# Nanobody edits at the surface of a RelE/ParE family toxin

The surface covered by the binder lay near the N-terminus of the target, a type II toxin-antitoxin system RelE/ParE family toxin from Actinomycetes. There, a strand and neighbouring helices presented a hydrophobic patch bordered by charged side chains. The binder was a nanobody (VHH) of 116 residues. All structures and binding effects described here were computed predictions, not measurements.

Target sequence: MSDQSYRIEVSGSAMRALSRLPEKMADAVLRFLDGPLTENPMRVTKPLGAELDSMRSGYVGIAYRVLVRIDEDKRVVQVMRIAHRADAYRPF

Starting nanobody sequence: EVQLVESGGGLVQAGGSLRLFCAASGFTVSSVAMAWLRQAPGKRREWVALIFRSGSKIYADSVKDRFTISRDNAKNTVSLQMNSLKPEDTAIYFCARHDPPDDILWGQGTQVTVSS

Residues are numbered sequentially along each chain, not by an antibody scheme, and belong to the nanobody unless marked as the target's. In the starting design, framework residue W47 and CDR2 residues L50, F52 and I58 covered target I8, V10, M15, L18, L30 and L33. R53 formed a salt bridge with target D34, while CDR3 lay against target D27, L30 and R31. Each mutant was made from, and compared with, the best design so far, called the baseline.

## 1. S54N

S54, in CDR2, only grazed target S5 and T38. Replacing it with asparagine left the predicted hold on the target far tighter than in the starting design, and the mutant became the baseline.

N54 formed hydrogen bonds to target S5 and the backbone of target Y6. The longer amide side chain probably reached polar partners that serine was too short to engage.

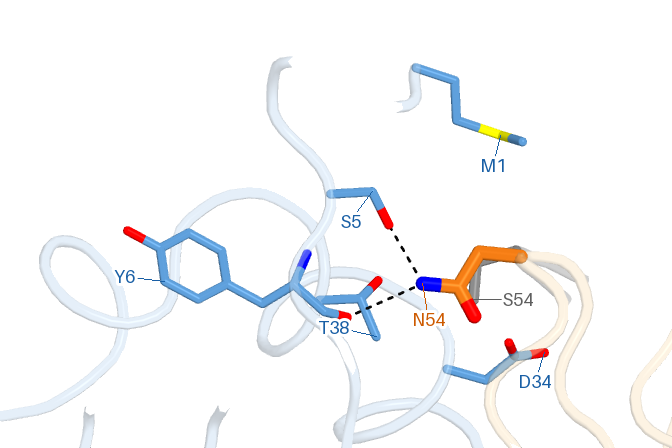
S54N is shown with the old side chain in gray, the new one in orange, and target residues including S5, Y6 and T38 in blue. In every panel, a dashed line is a polar contact in that particular model; some don't hold up in repeat predictions, and the text doesn't count them.

## 2. F52R

This edit put arginine in place of F52, whose ring projected from CDR2 onto target I8, L33 and D34. Its effect on predicted binding was strongly negative, and the baseline was retained.

The mutant could not be placed reliably on the target. A plausible cause was the cost of burying a flexible, charged side chain on a largely nonpolar patch.

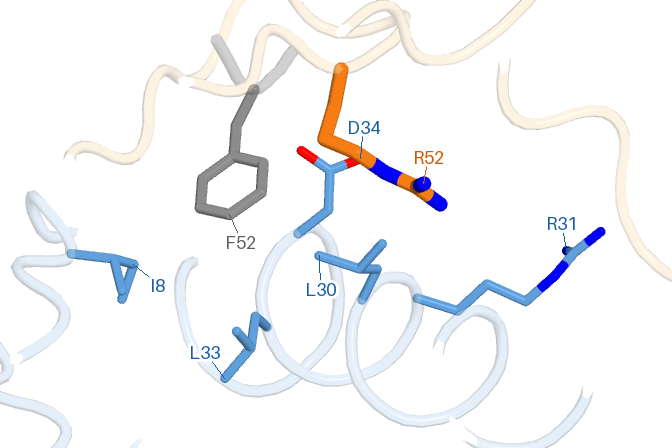
F52R is shown with target I8, L30, R31, L33 and D34.

## 3. F52Y

Tyrosine added a hydroxyl to the F52 ring, which rested against target I8, L33 and D34. Predicted affinity fell sharply, and the edit was discarded.

No dependable model of the complex emerged. The site may have offered the hydroxyl neither room nor a hydrogen-bond partner, which can make even a conservative edit costly.

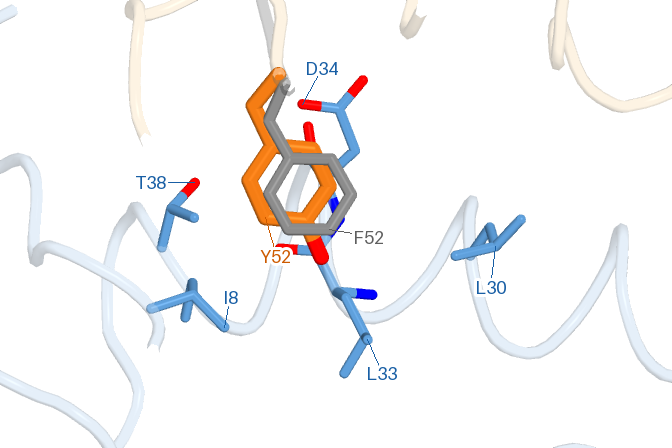
F52Y is laid onto the earlier design's pose, beside target I8, L30, L33, D34 and T38.

## 4. I58L

I58, a CDR2 residue touching target E9, V10 and M15, was changed to its isomer leucine. Following this edit, the modelled complex was less stable, so isoleucine stayed.

L58 kept only the contact with target V10, and I104 lost its backbone hydrogen bond to target E23. Moving the branch point of the side chain apparently spoiled its fit between the target's strand and helix.

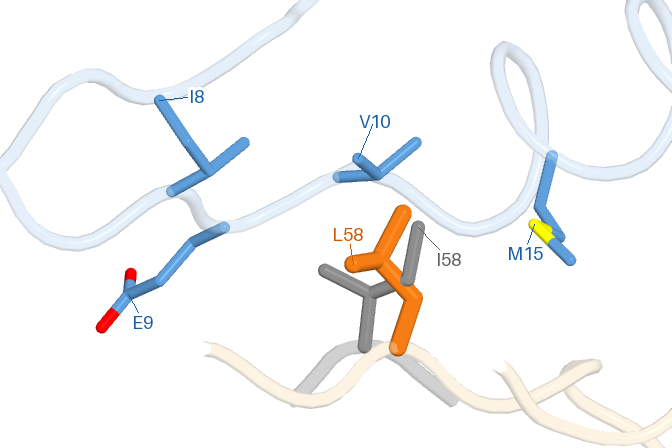
I58L is shown with target I8, E9, V10 and M15.

## 5. S56N

Asparagine replaced S56 of CDR2, which lay against target I8 and hydrogen-bonded to its backbone. The edit left the predicted hold looser than that of the baseline and was not kept.

N56 instead touched target R7 and bonded to the backbone of target Y6, while N54 lost its own bond to that backbone. The two asparagines may have competed for a partner, and serine's anchor on the strand was gone as well.

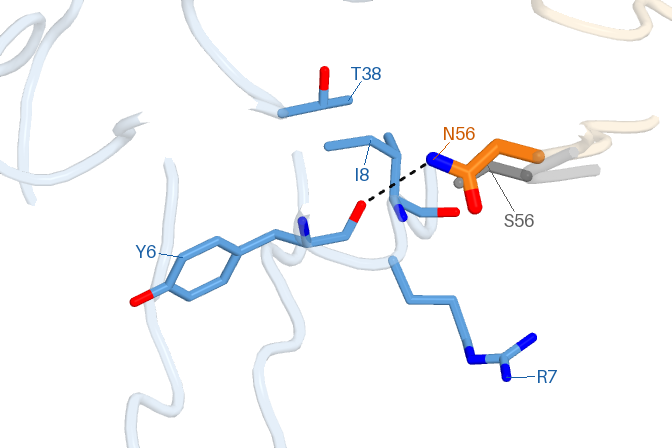
S56N is shown with target Y6, R7, I8 and T38.

## 6. F52S

Serine removed the ring with which F52 covered target I8, L33 and D34. The computed effect on binding was large and negative, leaving the baseline unchanged.

The mutant's position on the target was uncertain. A small polar side chain would probably leave a gap over the hydrophobic patch, suggesting that the site needed filling as well as nonpolar character.

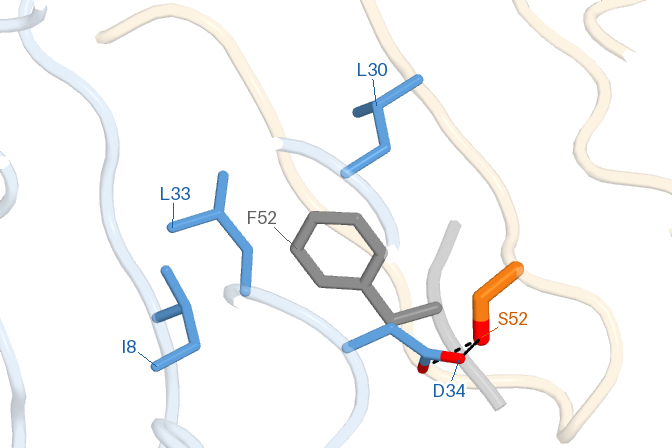
F52S is shown with target I8, L30, L33 and D34.

## 7. L50Y

L50, in CDR2, contacted target M15 and L30 before its change to tyrosine. Predicted affinity went down, and leucine was retained.

Y50 touched target L30 alone, and I104 lost both its packing and its backbone hydrogen bond with target E23. The larger, rigid ring may have shifted the nanobody enough to disturb contacts elsewhere.

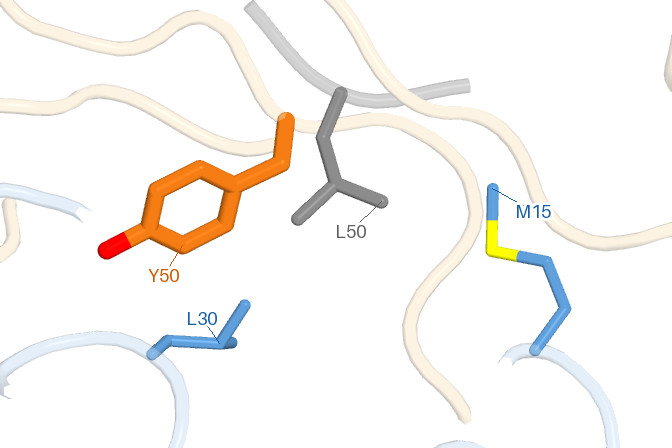
L50Y is shown with target M15 and L30.

## 8. S56I

Isoleucine replaced S56, which touched target I8 and bonded to its backbone. Following the edit, the complex was predicted to be far less stable, and the baseline stood.

No trustworthy binding arrangement was found. The isoleucine side chain cannot form serine's hydrogen bond and, like asparagine, may have been too large to sit in the same place against the target's strand.

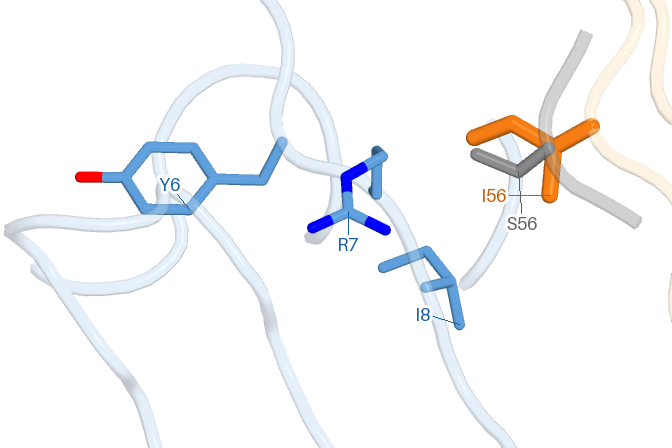
S56I is shown with target Y6, R7 and I8.

## 9. R53H

R53, in CDR2, engaged target D34 through packing, backbone-mediated hydrogen bonds and a salt bridge. Histidine at this position left the modelled grip looser, and the edit was dropped.

H53 preserved the packing and hydrogen bonds and added another bond to target D34, but the salt bridge disappeared, as did the backbone bond from I104 to target E23. Histidine is mostly uncharged at neutral pH, so the extra bond probably could not make up for arginine's charge.

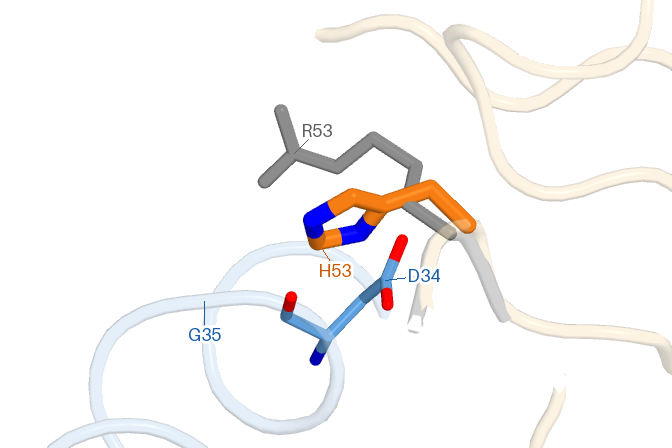
R53H is shown with target D34 and G35.

## 10. I58W

Tryptophan was introduced at I58, which lay over target E9, V10 and M15. The effect on predicted binding was roughly neutral, and the baseline was not replaced.

W58 contacted target V10 and M15 and hydrogen-bonded to the backbone of target V10. A33 gained packing and a backbone bond with target D34, and R53 gained a salt bridge with target E39. However, H98 lost its bond to target D27, and I104 lost its contacts with target E23. These gains and losses appeared to cancel.

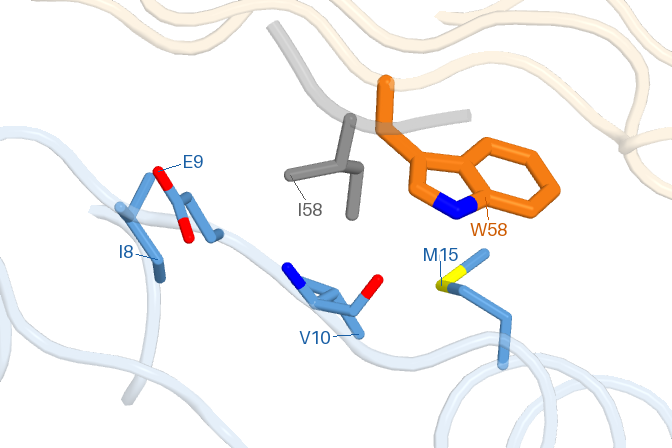
I58W is shown with target I8, E9, V10 and M15.

## 11. I104R

I104, in CDR3, touched target E23 and bonded to it through its own backbone. With arginine in its place, predicted affinity was essentially flat, and the edit was not carried forward.

R104 still touched target E23 and formed salt bridges with target E23 and D27, but lacked the backbone bond. The new charge pairs may only have repaid that loss and the cost of removing water from charged groups.

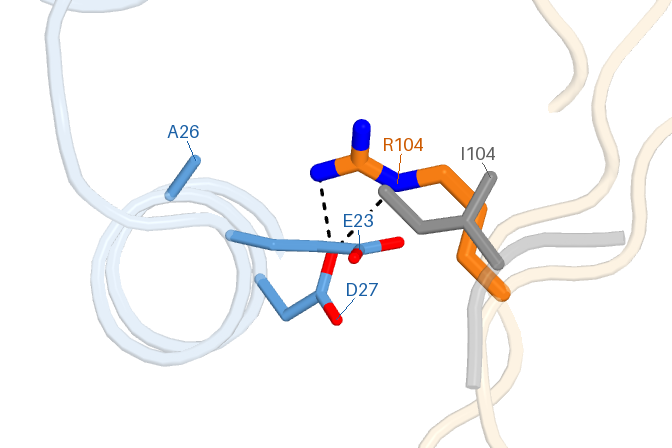
I104R is shown with target E23, A26 and D27.

## 12. P101D

P101, in CDR3, had no persistent contact with the target. Following its change to aspartate, the modelled complex was more stable, and P101D joined S54N in the baseline.

D101 made no persistent contact either, and I104 lost its backbone bond to target E23, so the contacts did not explain the gain. Removing proline's constraint on the backbone may have let the loop adopt a more suitable shape.

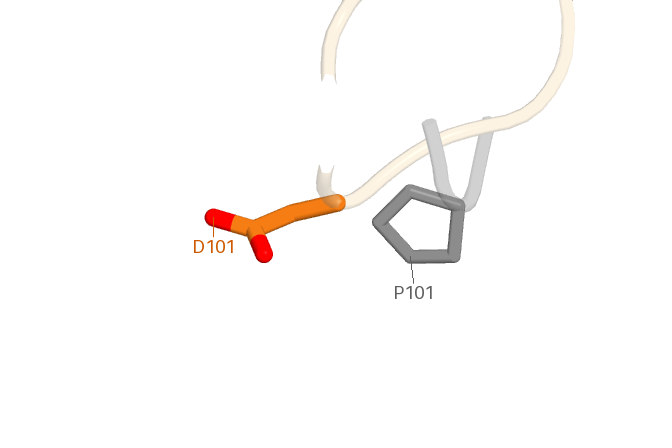
P101D is shown with no target residue close enough to be drawn.

## 13. S56N

Asparagine was tested again at S56, which in the updated baseline still bonded to the backbone of target I8. The edit left the predicted hold far looser and was discarded.

N56 touched target R7 but formed no hydrogen bond to the target. N54 again lost its bond to the backbone of target Y6, and F52 lost contact with target L30. This supported the inference that a larger residue here disturbed its CDR2 neighbours.

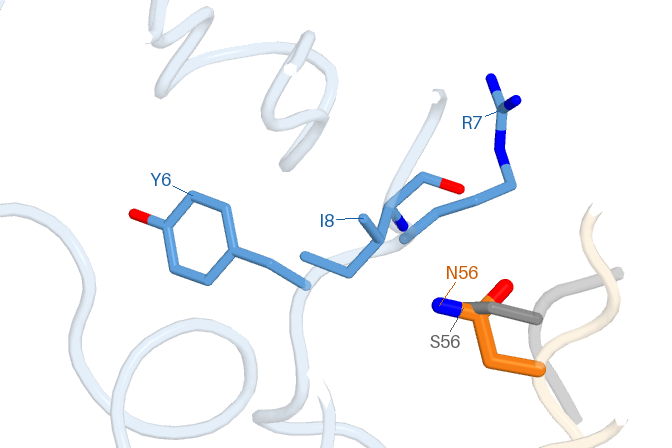
S56N is shown with target Y6, R7 and I8.

## 14. H98Y

H98, in CDR3, rested on target L30 in this baseline and was changed to tyrosine. The effect on computed binding was strongly negative, so the baseline remained.

Y98 still touched target L30, but F52 no longer did. W47 gained contact with target M15 while losing its backbone hydrogen bond to target S19. The bulkier ring probably crowded the space around target L30 and displaced other parts of the interface.

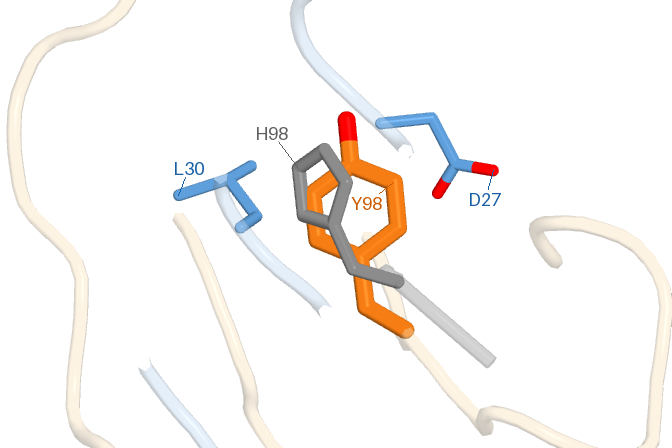
H98Y is shown with target D27 and L30.

## 15. I58W

Tryptophan again replaced I58, which now contacted target I8, V10 and M15. Predicted affinity dropped steeply, and the edit was not kept.

W58 touched only target M15. R53 gained a salt bridge with target E39 and D102 a backbone bond to target R31, but W47 lost contacts with target L18 and S19, and L50 with target M15. Both tryptophan mutants thus rearranged the interface. The bulk was apparently tolerable in one baseline but, with P101D present, came at the expense of central packing.

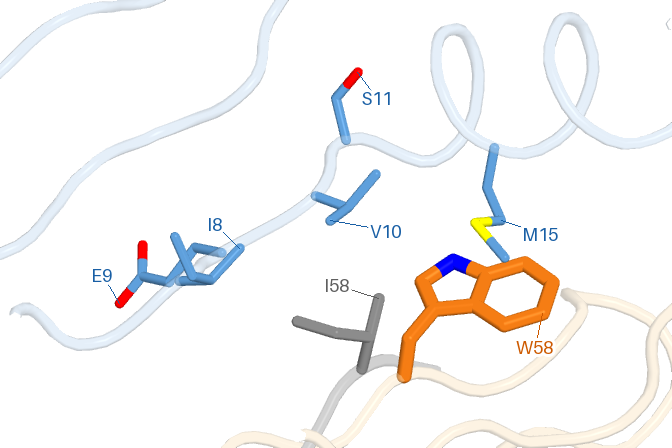
I58W is shown with target I8, E9, V10, S11 and M15.

## 16. P100Q

Glutamine replaced P100, a CDR3 residue lying against target R31. Following the edit, the complex was predicted to be more stable, and P100Q was added to the baseline.

Q100 kept that packing, bonded to target R31 through its own backbone, and also bonded to the backbone of target R31. D102 gained a backbone bond to the same arginine, and S56 regained packing against target I8. Unlike proline, glutamine offers a flexible backbone and a polar side chain, which likely helped the loop settle around target R31.

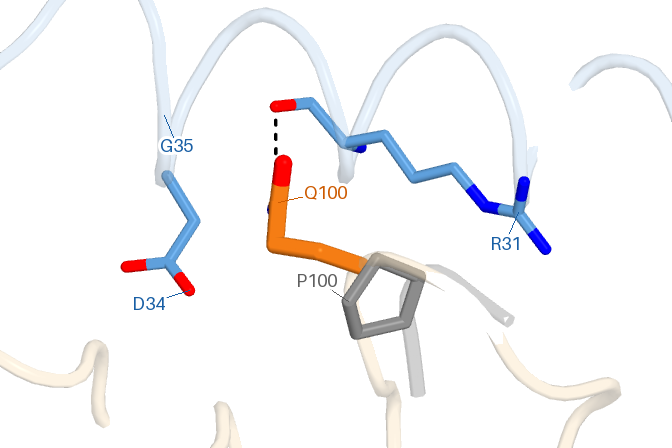
P100Q is shown with target R31, D34 and G35.

## 17. H98I

In this baseline, H98 touched target D27, L30 and R31 and hydrogen-bonded to both the side chain and backbone of target D27. Changing it to isoleucine left the predicted hold tighter, and the mutant became the baseline.

I98 contacted only target L30. I104 lost its packing against target E23, and D103 came close to the like-charged target D27, so the contacts did not account for the gain. A compact aliphatic side chain may have suited target L30 better than the more polar rings of histidine or tyrosine.

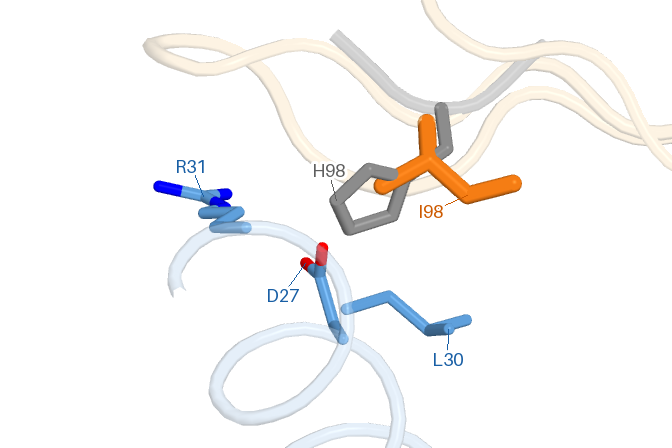
H98I is shown with target D27, L30 and R31.

## 18. F52K

Lysine replaced F52, which by now covered target I8, L30, L33 and D34. The predicted effect on binding was strongly negative, and phenylalanine was retained.

The mutant had no well-defined placement on the target. As with arginine, the nearby acidic target D34 apparently could not compensate for placing a charge among nonpolar side chains.

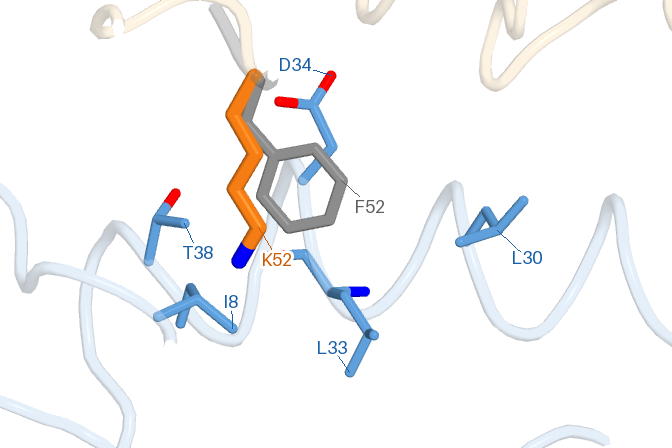
F52K is laid onto the earlier design's pose, beside target I8, L30, L33, D34 and T38.

## The resulting design and the target's preferences

The best design overall was mutant 17, carrying S54N, H98I, P100Q and P101D. It was predicted to bind far better than the starting nanobody, and its interface was modelled with confidence.

Final nanobody sequence: EVQLVESGGGLVQAGGSLRLFCAASGFTVSSVAMAWLRQAPGKRREWVALIFRNGSKIYADSVKDRFTISRDNAKNTVSLQMNSLKPEDTAIYFCARIDQDDDILWGQGTQVTVSS

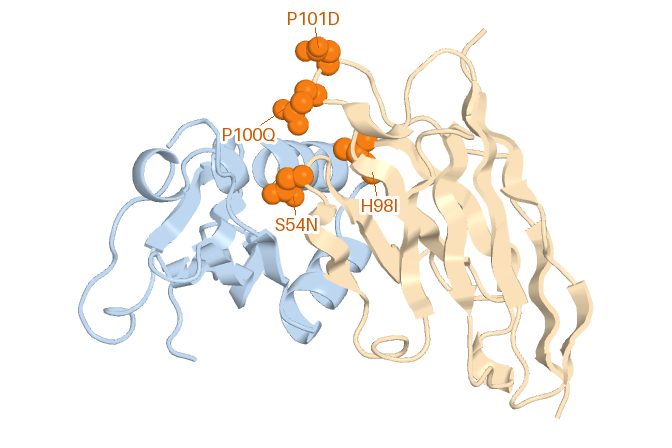
The whole final complex is shown with the target in pale blue, the binder in pale orange, and side chains that differ from the start as orange spheres.

The predictions favored a closely fitted hydrophobic centre, with W47, L50, F52, I58 and I98 covering target I8, V10, M15, L18, L30 and L33. Phenylalanine was strongly preferred at position 52 over every replacement tried. Leucine suited position 50, and isoleucine suited positions 58 and 98. W47 was never edited, so its role was inferred from contacts alone.

Around that centre, the predictions favored polar groups of suitable reach: asparagine at 54 for target S5 and Y6, a small serine at 56 for the backbone of target I8, and a positively charged arginine at 53 for target D34. In CDR3, they preferred glutamine at 100, bonded to target R31, and aspartate at 101, whose benefit seemed indirect.

New salt bridges from position 104 brought no clear predicted gain. The changes to avoid, according to the models, were charged or hydroxyl-bearing side chains at 52, larger residues at 56, loss of the charge at 53, tyrosine at 50 or 98, and altered branching or added bulk at 58.